# Fitting an antibody to a mitochondrial assembly factor

The surface under this binder combines a helix bearing exposed hydrophobic side chains with neighbouring strands and loops rich in charged groups. It belongs to NADH dehydrogenase [ubiquinone] 1 alpha subcomplex assembly factor 3 from Capsaspora owczarzaki, and the binder is an antibody Fv.

Target: MSTASAVDVLSHQDPSNPSVLIDSFSSMGFTVNGVTYVGSMALFPRVPLLWNVKSVEELTPESLTLFHLVNPKIELLLIGTGSKIETIDPAVRQMLKEKRISLEVLDTPHAATTFNFLSQEGRLVAAALIPIAPETPASTNP

Starting binder: VH: QVQLQQSGAELVKPGASVKLSCKASGYTDTFNYMNWVRQRPEQGLEWIGWIFPASGKTQYNEKFKGKATLTTDTSSSTAYMQLSRLTSEDSAVYFCARMELFQGFDYWGQGTLVTVSA VL: DIVMTQSPATLSVTPGDRVSLSCRASQSIYSMLHWYQQKSHESPRLLIKYADQLESGIPSRFSGSGSGSDFTLSINSVEPEDVGVYYCQNNPNMKVTFGAGTKLELK

Structure prediction before any mutation:
């Protein structure tokens, strides 16, 4: 196994409250700062949380309430919709616009890497991530 | 309305350096990355690198490390690319292009022709 | 590094034809695939982002599909103005890669 992970010497230098870093992902969930979590996640710069949204259909303005109530206010929410970018409820976009939170909807792998990148730059970014799909057997339709 | 205006064509001798510019107007977002792309005659698009103006952070295609240097002047909303140790293989059109949060390149400059001639 | 392979290299068409252009990635890039059109003596223009999202101002005859490693740009009824070179692009891990392009020309 490679140990090529870079040490982020330009971070805030706060060892008692390290920045959240997504190490890996799978169909089961995410490994964050060496800890494996099962299911969807809500990630903030200093806090990883489990998130009770299993699919895009459950993604509503109410399901995202925490993201506009946290302090300090986030400037960008990344939503990872799984293996593919999925259309989300337009009401979600409108709510975030009213709260002055920028939104980017991505596949979950890209959302995860973008979160790590922007968080390393000290940006107030959050991520709402649904795990990728398991490998699907070949589809047979009549 | 975002517009990218590039500097004029350059005719230079081998071994020289040239500094190209790309001035942005109509700025609307703090997550903009300025990319540079080379297109040699009758060939495809080659990504050179990007610069994030807010921090000066850059990323380069490995092929262009040592050849290209990206900088910005935030007071004039201008991105620069210096090309060094030019050879005839560097004769090309060079584009700047905006990328917002790693989306596609939604705005492109008009291109700058660089001709390296002995 | 991810290699983007476009095929065919050149496609000769008659106006009104339905055409498809292929782009394959050397490994899964999920939905992170963008399409561009470049007409002669012009800058490239973004047509489709994230595999299937049509950019504002692009005619509806253009569409994109695919995910993972296989992607398709479709033109359901080619117009003479569609002549040009079409490029696919991805940007995983903030590194940008273009395909070699497919030249669309009239017969």
């Amino acid at each position: 196994m490679s140990t090529a992970s870079a040490v982020d010497v330009l971070s805030h230098q706060d060892p008692s409250n390290p920045s959240v870093l997504i190490d890996s992902f799978s169909s089961m969930g995410f490994t964050v700062n060496g800890v494996t979590y099962v299911g969807s996640m809500a990630l903030f710069p200093r806090v990883p949380l489990l998130w009770n949204v299993k699919s895009v259909e459950e993604l509503t303005p109410e399901s995202l309430t925490l993201f506009h109530l946290v302090n300090p206010k986030i400037e960008l929410l990344l939503i990872g919709t799984g293996s593919k970018i999925e259309t989300i409820d337009p009401a979600v976009r409108q709510m975030l616009k009213e709260k002055r939170i920028s939104l980017e909807v991505l596949d979950t792998p890209h959302a995860a890497t973008t979160f790590n990148f922007l968080s390393q730059e000290g940006r107030l970014v959050a991520a709402a991530l649904i795990p990728i799909a398991p490998e699907t057997p070949a589809s047979t339709n009549p | 309305q975002v517009q990218l205006q590039q500097s004029g064509a350059e005719l230079v001798k081998p071994g020289a350096s040239v500094k190209l510019s790309c001035k942005a107007s109509g700025y609307t977002d703090t997550f903009n990355y300025m990319n540079w792309v080379r297109q040699r005659p009758e060939q495809g698009l080659e990504w050179i690198g990007w610069i994030f103006p807010a921090s000066g952070k850059t990323q380069y295609n490995e092929k262009f490390k040592g050849k290209a240097t990206l900088t910005t002047d935030t007071s004039s909303s201008t991105a620069y690319m210096q090309l060094s140790r030019l050879t005839s293989e560097d004769s090309a059109v060079y584009f700047c292009a905006r990328m917002e949060l790693f989306q596609g390149f939604d705005y492109w400059g008009q291109g700058t022709l660089v001709t390296v001639s002995a | 590094d991810i290699v983007m392979t476009q095929s065919p290299a050149t496609l000769s068409v008659t106006p009104g034809d339905r055409v498809s252009l292929s782009c394959r990635a050397s490994q899964s890039i999920y939905s992170m695939l963008h399409w561009y059109q470049q007409k002669s003596h012009e800058s490239p223009r973004l047509l489709i982002k994230y595999a299937d999202q049509l950019e504002s101002g692009i005619p509806s005859r253009f569409s994109g599909s695919g995910s993972g490693s296989d992607f398709t740009l479709s033109i359901n009824s080619v117009e003479p103005e569609d002549v040009g070179v079409y490029y696919c692009q991805n940007n995983p891990n903030m590194k940008v890669t273009f395909g070699a392009g497919t030249k669309l020309e009239l017969k």

All structures and binding changes here are computed, with none measured at the bench. Binder residues are marked heavy or light and numbered sequentially along each chain; unmarked residues are the target's. Each variant is built on, and compared with, the incumbent, the best design so far.

## 1. Heavy 103 and light 30

Problem: Heavy Gln103 in CDR-H3 hydrogen-bonds to the target's Glu104, while light Tyr30 in CDR-L1 rests on Ser83, Asp107 and Pro109. Is heavy Gln103→His with light Tyr30→Ile a predicted gain, loss or wash?

Solution: A large loss. No reliable pose emerges, and neither replacement can be blamed individually.

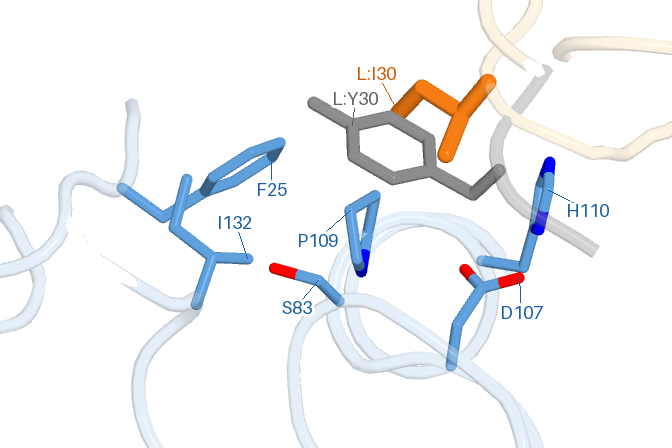
Light Tyr30→Ile near Ser83, Asp107 and Pro109, with the old side chain gray, the new one orange and target residues blue. Only one of the repeated predictions is pictured each time, with dashes for its possible hydrogen bonds; the text goes by what most predictions agree on, which may be fewer bonds.

## 2. Heavy 103

Problem: Heavy Gln103 offers Glu104 an uncharged hydrogen bond. How does predicted binding shift, if at all, with heavy Gln103→Arg?

Solution: It shifts upward, giving a new incumbent. The arginine lies against Glu104 and forms a salt bridge, and heavy Ser55 gains a hydrogen bond to Glu121. Pairing opposite charges probably explains the benefit.

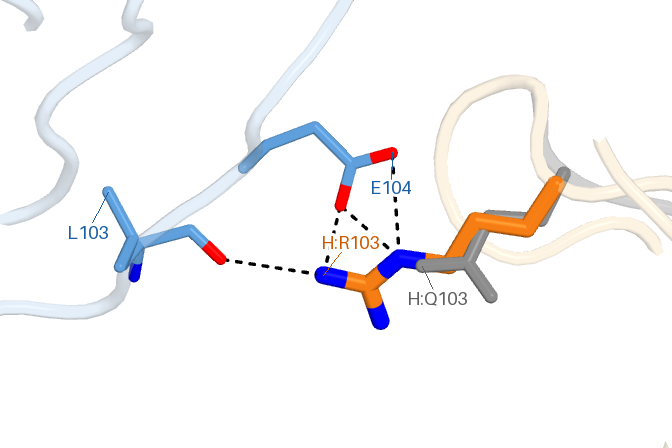
Heavy Gln103→Arg beside Leu103 and Glu104.

## 3. Light 27 and 32

Problem: In CDR-L1, light Gln27 has no lasting target contact and light Met32 leans on His110. Is light Gln27→Tyr with light Met32→Gly favourable or unfavourable for predicted binding?

Solution: Favourable, and both are kept. Light Tyr27 also makes no lasting contact, and the glycine only grazes Asp107 and His110. Removing bulk may help the loop settle, but the contacts offer no clear explanation.

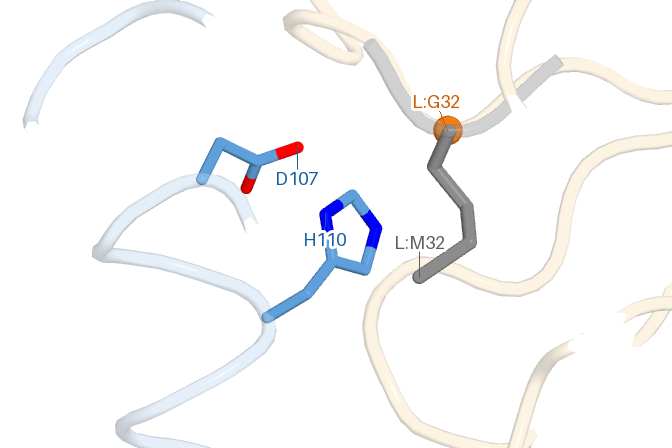
Light Met32→Gly near Asp107 and His110.

## 4. Light 50

Problem: Light Tyr50 in CDR-L2 covers Ile85 and Leu106 and hydrogen-bonds to Glu104. Is predicted binding better after light Tyr50→Met, or not?

Solution: It is far worse. Of those partners, methionine retains only Ile85. Heavy Leu101 also leaves Leu76, heavy Arg103 stops packing against Glu104, and light Ser31 loses its hydrogen bond to the Ile85 backbone. The rigid, hydroxyl-tipped ring seems to brace this whole region.

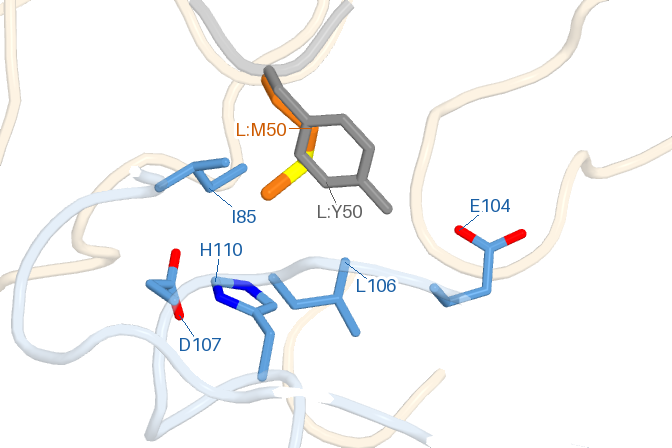
Light Tyr50→Met among Ile85, Glu104 and Leu106.

## 5. Heavy 33

Problem: Heavy Tyr33 in CDR-H1 sits against Phe117 on the target's helix. Would you categorise heavy Tyr33→Met as enhancing, reducing or neutral for predicted affinity?

Solution: Enhancing, so it joins the incumbent. Methionine still meets Phe117, although heavy Lys57 loses its salt bridge to Glu121 and heavy Phe102 eases off Thr114. A flexible side chain may fit the target's ring better, though the contacts alone do not explain the gain.

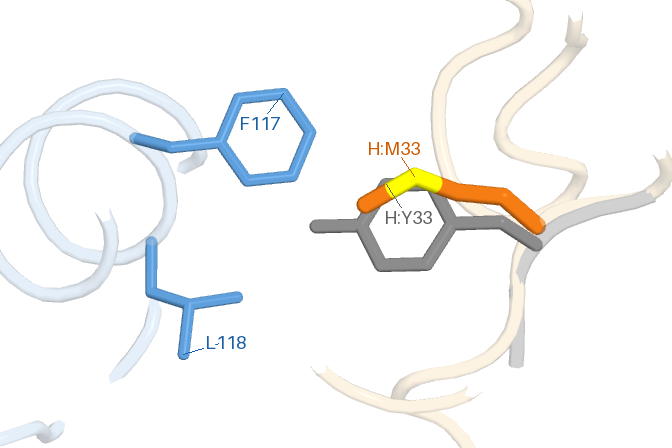
Heavy Tyr33→Met beside Phe117 and Leu118.

## 6. Light 94

Problem: Light Met94 in CDR-L3 touches Thr113 and Phe117. Is predicted binding lower or higher after light Met94→Phe?

Solution: Neither; it is essentially the same, and the incumbent stands. Phenylalanine keeps both partners, while heavy Phe102 regains Thr114 and light Ser67 loses Lys84. Either hydrophobic side chain appears to serve.

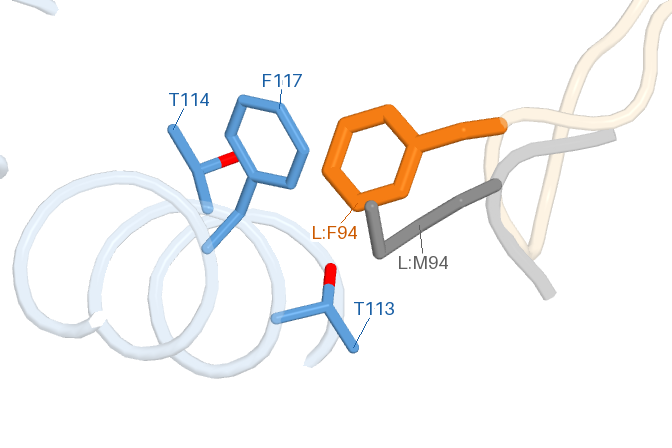
Light Met94→Phe near Thr113, Thr114 and Phe117.

## 7. Heavy 52 and light 30

Problem: Heavy Phe52 in CDR-H2 lies across Phe117 and Glu121, and light Tyr30 rests on Ser83, Asp107 and Pro109. Is heavy Phe52→His with light Tyr30→Leu a predicted gain, loss or wash?

Solution: A large loss, with no dependable pose. A smaller, more polar ring may cover Phe117 poorly, but its effect cannot be separated from the leucine's.

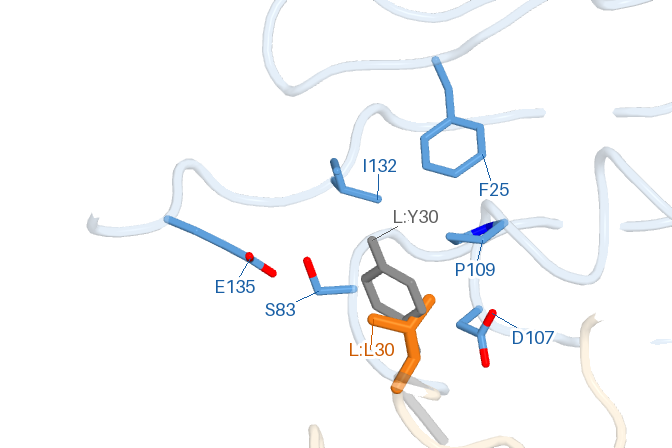
Light Tyr30→Leu, laid onto the earlier design's pose, near Ser83, Asp107 and Pro109.

## 8. Heavy 50

Problem: Heavy Trp50 in CDR-H2 presses against Phe117. Which way, if any, does heavy Trp50→Tyr shift predicted binding?

Solution: It doesn't shift, so tryptophan stays. The tyrosine only brushes Phe117, and light Met94 loses Thr113. Possibly in compensation, heavy Lys57 recovers its salt bridge to Glu121, heavy Phe102 meets Thr114 and light Asn91 meets His110.

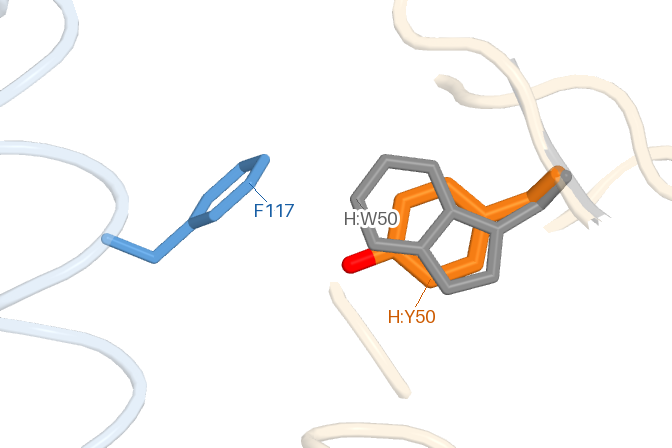
Heavy Trp50→Tyr beside Phe117.

## 9. Heavy 31 and 101

Problem: Heavy Phe31 in CDR-H1 nestles among Glu75, Leu76, Leu118 and Arg123, and heavy Leu101 in CDR-H3 touches Leu76 and Glu104. Is heavy Phe31→Leu with heavy Leu101→Lys predicted to be favourable or unfavourable?

Solution: Unfavourable, and the pair is dropped. Heavy Leu31 keeps only Arg123, while the lysine forms a salt bridge with Glu104 but leaves Leu76. That charge pair, even with heavy Phe102 back on Thr114, apparently cannot repay uncovering the target's leucines.

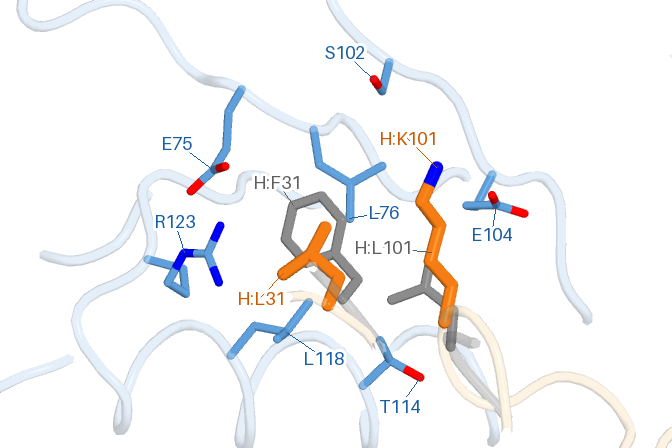
Heavy Phe31→Leu and heavy Leu101→Lys around Leu76, Glu104, Leu118 and Arg123.

## 10. Heavy 31, 52, 101 and 102

Problem: Heavy Phe31 and heavy Leu101 share Leu76, heavy Phe52 covers Phe117 and Glu121, and heavy Phe102 skims Thr114. Is predicted binding better after heavy Phe31→Asp, Phe52→Leu, Leu101→Glu and Phe102→Leu together?

Solution: No, it is far worse, and no credible pose remains. The new carboxylates would face leucines and the acidic Glu75 and Glu104, a plausible mismatch, though no replacement is isolated.

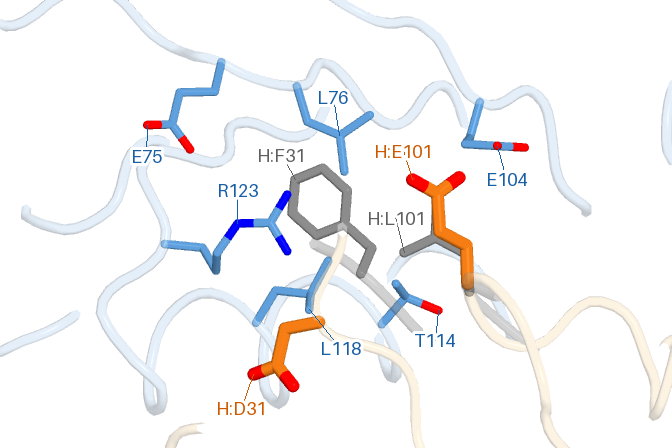
Heavy Phe31→Asp and heavy Leu101→Glu near Glu75, Leu76 and Glu104.

## 11. Heavy 31 and light 30 to 32

Problem: Heavy Phe31 covers Leu76 and Leu118. Light Tyr30 rests on Pro109, light Ser31 hydrogen-bonds to Ile85 and Asp107, and light Gly32 grazes Asp107 and His110. How would you categorise the predicted effect of heavy Phe31→Leu with light Tyr30→Leu, Ser31→Arg and Gly32→Tyr?

Solution: Strongly affinity-reducing. The binder has no trustworthy placement. Bulky side chains may crowd the closely fitted CDR-L1, although any of these replacements could contribute.

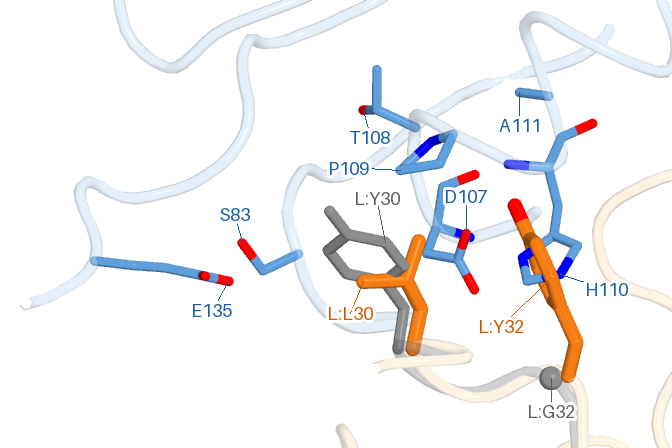
Light Tyr30→Leu and light Gly32→Tyr, laid onto the earlier design's pose, near Asp107, Pro109 and His110.

## 12. Heavy 31 and 102, light 92 and 94

Problem: Heavy Phe31 touches Glu75, Leu76, Leu118 and Arg123, and heavy Phe102 skims Thr114. In CDR-L3, light Pro92 has no lasting contact and light Met94 meets Thr113 and Phe117. Is predicted binding lower or higher after heavy Phe31→Tyr and Phe102→Thr with light Pro92→Leu and Met94→Phe?

Solution: Higher, and all are carried forward. Heavy Tyr31 preserves the ring's packing and adds a hydrogen bond to Glu75. Heavy Thr102 reaches His110, light Leu92 covers Pro109 and His110, light Phe94 meets Thr114 and Phe117, and light Asn93 picks up Thr113. Fuller coverage of the helix and the new bond may both help, but the credit cannot be divided.

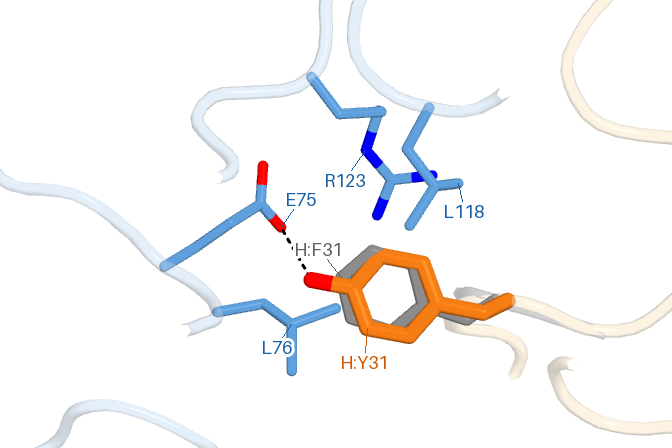
Heavy Phe31→Tyr among Glu75, Leu76, Leu118 and Arg123.

## 13. Heavy 29 and light 27, 95 and 96

Problem: Heavy Asp29 and light Tyr27, Lys95 and Val96 make no sustained target contact. Is heavy Asp29→Ser with light Tyr27→Gln, Lys95→Arg and Val96→Leu a predicted gain, loss or wash?

Solution: A wash, so none is kept. The new residues likewise stay off the target, which probably explains the indifference. Nearby, light Asn91 gains a hydrogen bond to His110, while light Leu92 loses Pro109 and light Asn93 loses Thr113.

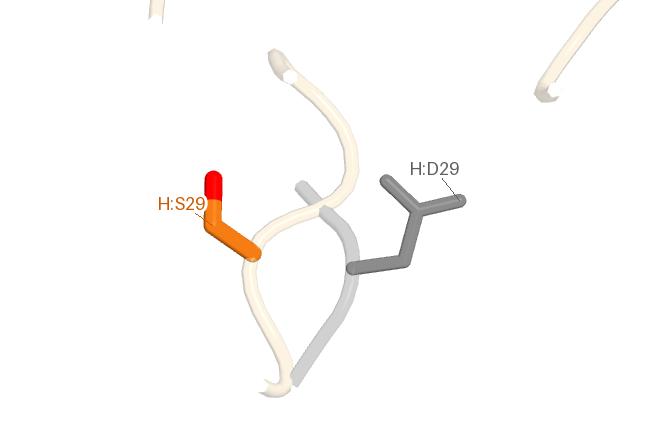
Heavy Asp29→Ser, with no target residue close enough to draw.

## 14. Heavy 57 and 101, light 31 and 93

Problem: Heavy Lys57 touches Phe117, heavy Leu101 touches Leu76 and Glu104, light Ser31 hydrogen-bonds to Ile85 and Asp107, and light Asn93 meets Thr113. How does predicted binding shift with heavy Lys57→Ile and Leu101→Ile plus light Ser31→Tyr and Asn93→Gly?

Solution: It shifts far downward, and the binder moves. Light Tyr31 lies on Ser83 and Lys84 without the serine's hydrogen bonds, while light Tyr30 slides toward Phe25 and Ile132. Heavy Ile101 trades Leu76 for Thr114, and heavy Ile57 and light Gly93 make only glancing contact. Losing the serine anchor is one possible cause.

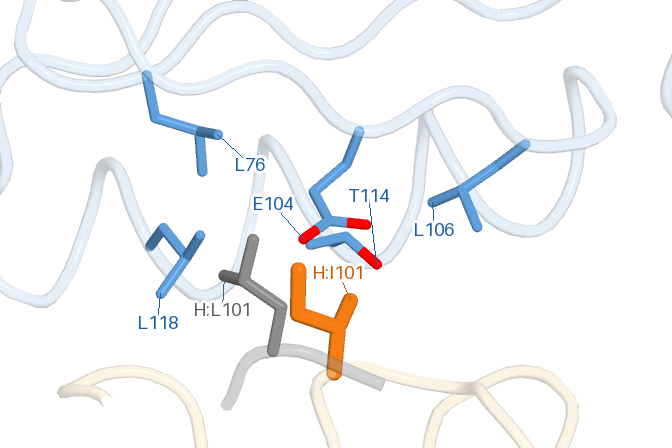
Heavy Leu101→Ile near Leu76, Glu104 and Thr114.

## 15. Heavy 52

Problem: Heavy Phe52 spans Phe117 and Glu121. Is heavy Phe52→Tyr favourable or unfavourable for predicted binding?

Solution: Neither; it looks neutral, and phenylalanine stays. Tyrosine keeps both contacts and hydrogen-bonds to Arg123, while heavy Lys57 reaches Glu121. The new bond may merely replace one with water.

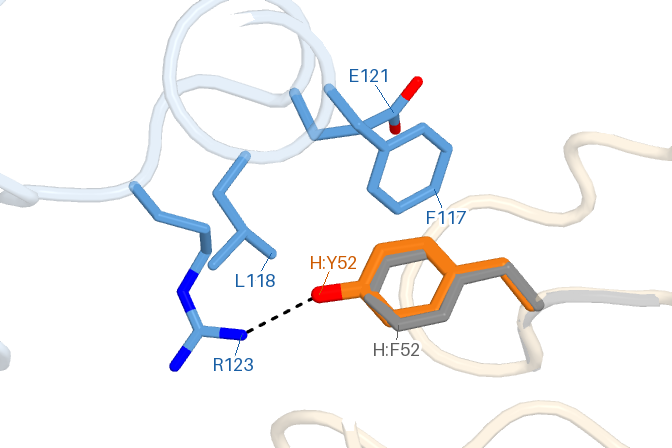
Heavy Phe52→Tyr beside Phe117, Glu121 and Arg123.

## 16. Heavy 55 and light 29, 30 and 50

Problem: Heavy Ser55 hydrogen-bonds to Glu121, light Ile29 brushes Asp107 and His110, light Tyr30 rests on Ser83, Asp107 and Pro109, and light Tyr50 covers Ile85 and Leu106. Is predicted binding better after heavy Ser55→Gln with light Ile29→Thr, Tyr30→Asp and Tyr50→Gln?

Solution: No, it is much worse, with no convincing pose. Removing light Tyr50 is a suspect, given variant 4, and the new aspartate could repel Asp107.

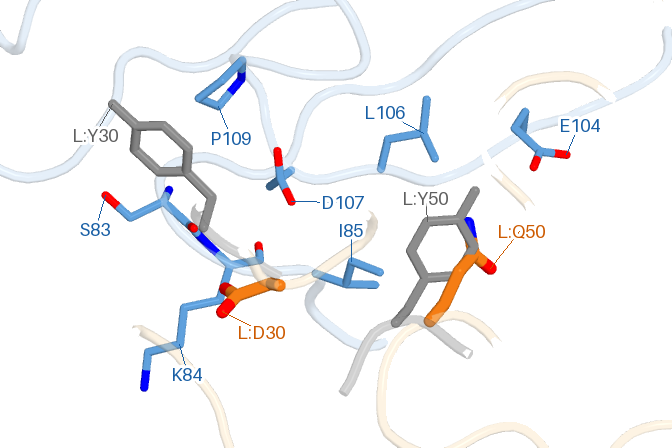
Light Tyr30→Asp and light Tyr50→Gln near Ile85, Leu106, Asp107 and Pro109.

## 17. Light 30

Problem: Light Tyr30 contacts Ser83, Asp107 and Pro109. Is light Tyr30→Ser enhancing, reducing or neutral for predicted affinity?

Solution: Neutral, leaving the incumbent in place. Serine keeps Asp107 and Pro109 and gives up Ser83. The ring thus seems dispensable, so the earlier setbacks involving this position may reflect the accompanying replacements or the particular side chains introduced.

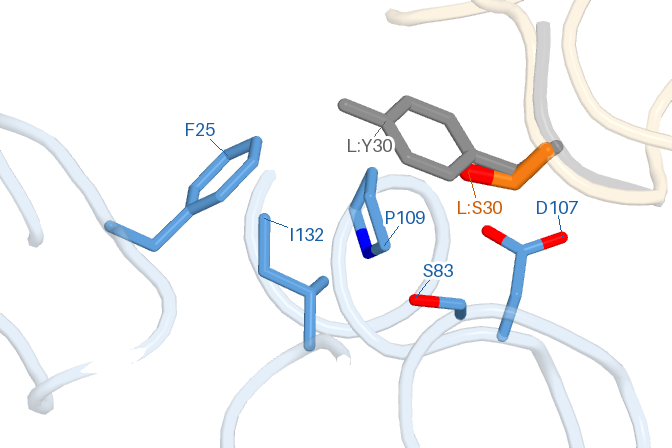
Light Tyr30→Ser near Ser83, Asp107 and Pro109.

## What the predictions favor

The best design is variant 12, predicted to bind far better than the start, with a confidently modelled interface. It carries heavy Tyr31, Met33, Thr102 and Arg103, and light Tyr27, Gly32, Leu92 and Phe94.

Final binder: VH: QVQLQQSGAELVKPGASVKLSCKASGYTDTYNMMNWVRQRPEQGLEWIGWIFPASGKTQYNEKFKGKATLTTDTSSSTAYMQLSRLTSEDSAVYFCARMELTRGFDYWGQGTLVTVSA VL: DIVMTQSPATLSVTPGDRVSLSCRASYSIYSGLHWYQQKSHESPRLLIKYADQLESGIPSRFSGSGSGSDFTLSINSVEPEDVGVYYCQNNLNFKVTFGAGTKLELK

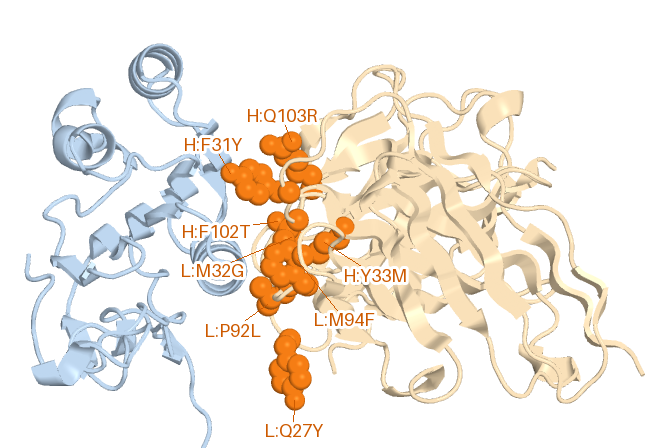
The final complex, with the target pale blue, the binder pale orange and side chains that differ from the start as orange spheres.

Along the target's helix, the predictions favor hydrophobic cover. Phe117 is surrounded by heavy 33, 50 and 52 and light 94. Methionine beats tyrosine at heavy 33, while the others tolerate the conservative swaps tried singly. Leucine at light 92 and threonine at heavy 102 cover His110 in the best design, though neither is tested alone.

Toward the strands, they favor arginine at heavy 103 for Glu104 and tyrosine at light 50 over Ile85 and Leu106. Less certainly, they favor an aromatic ring at heavy 31 and leucine at heavy 101 over Leu76, with small residues at light 31 and 32 beside Asp107.

They argue against removing the light Tyr50 ring and, on the evidence of combined replacements, against crowding CDR-L1, placing acids beside the target's acids, or trading hydrophobic cover of Leu76 for a salt bridge.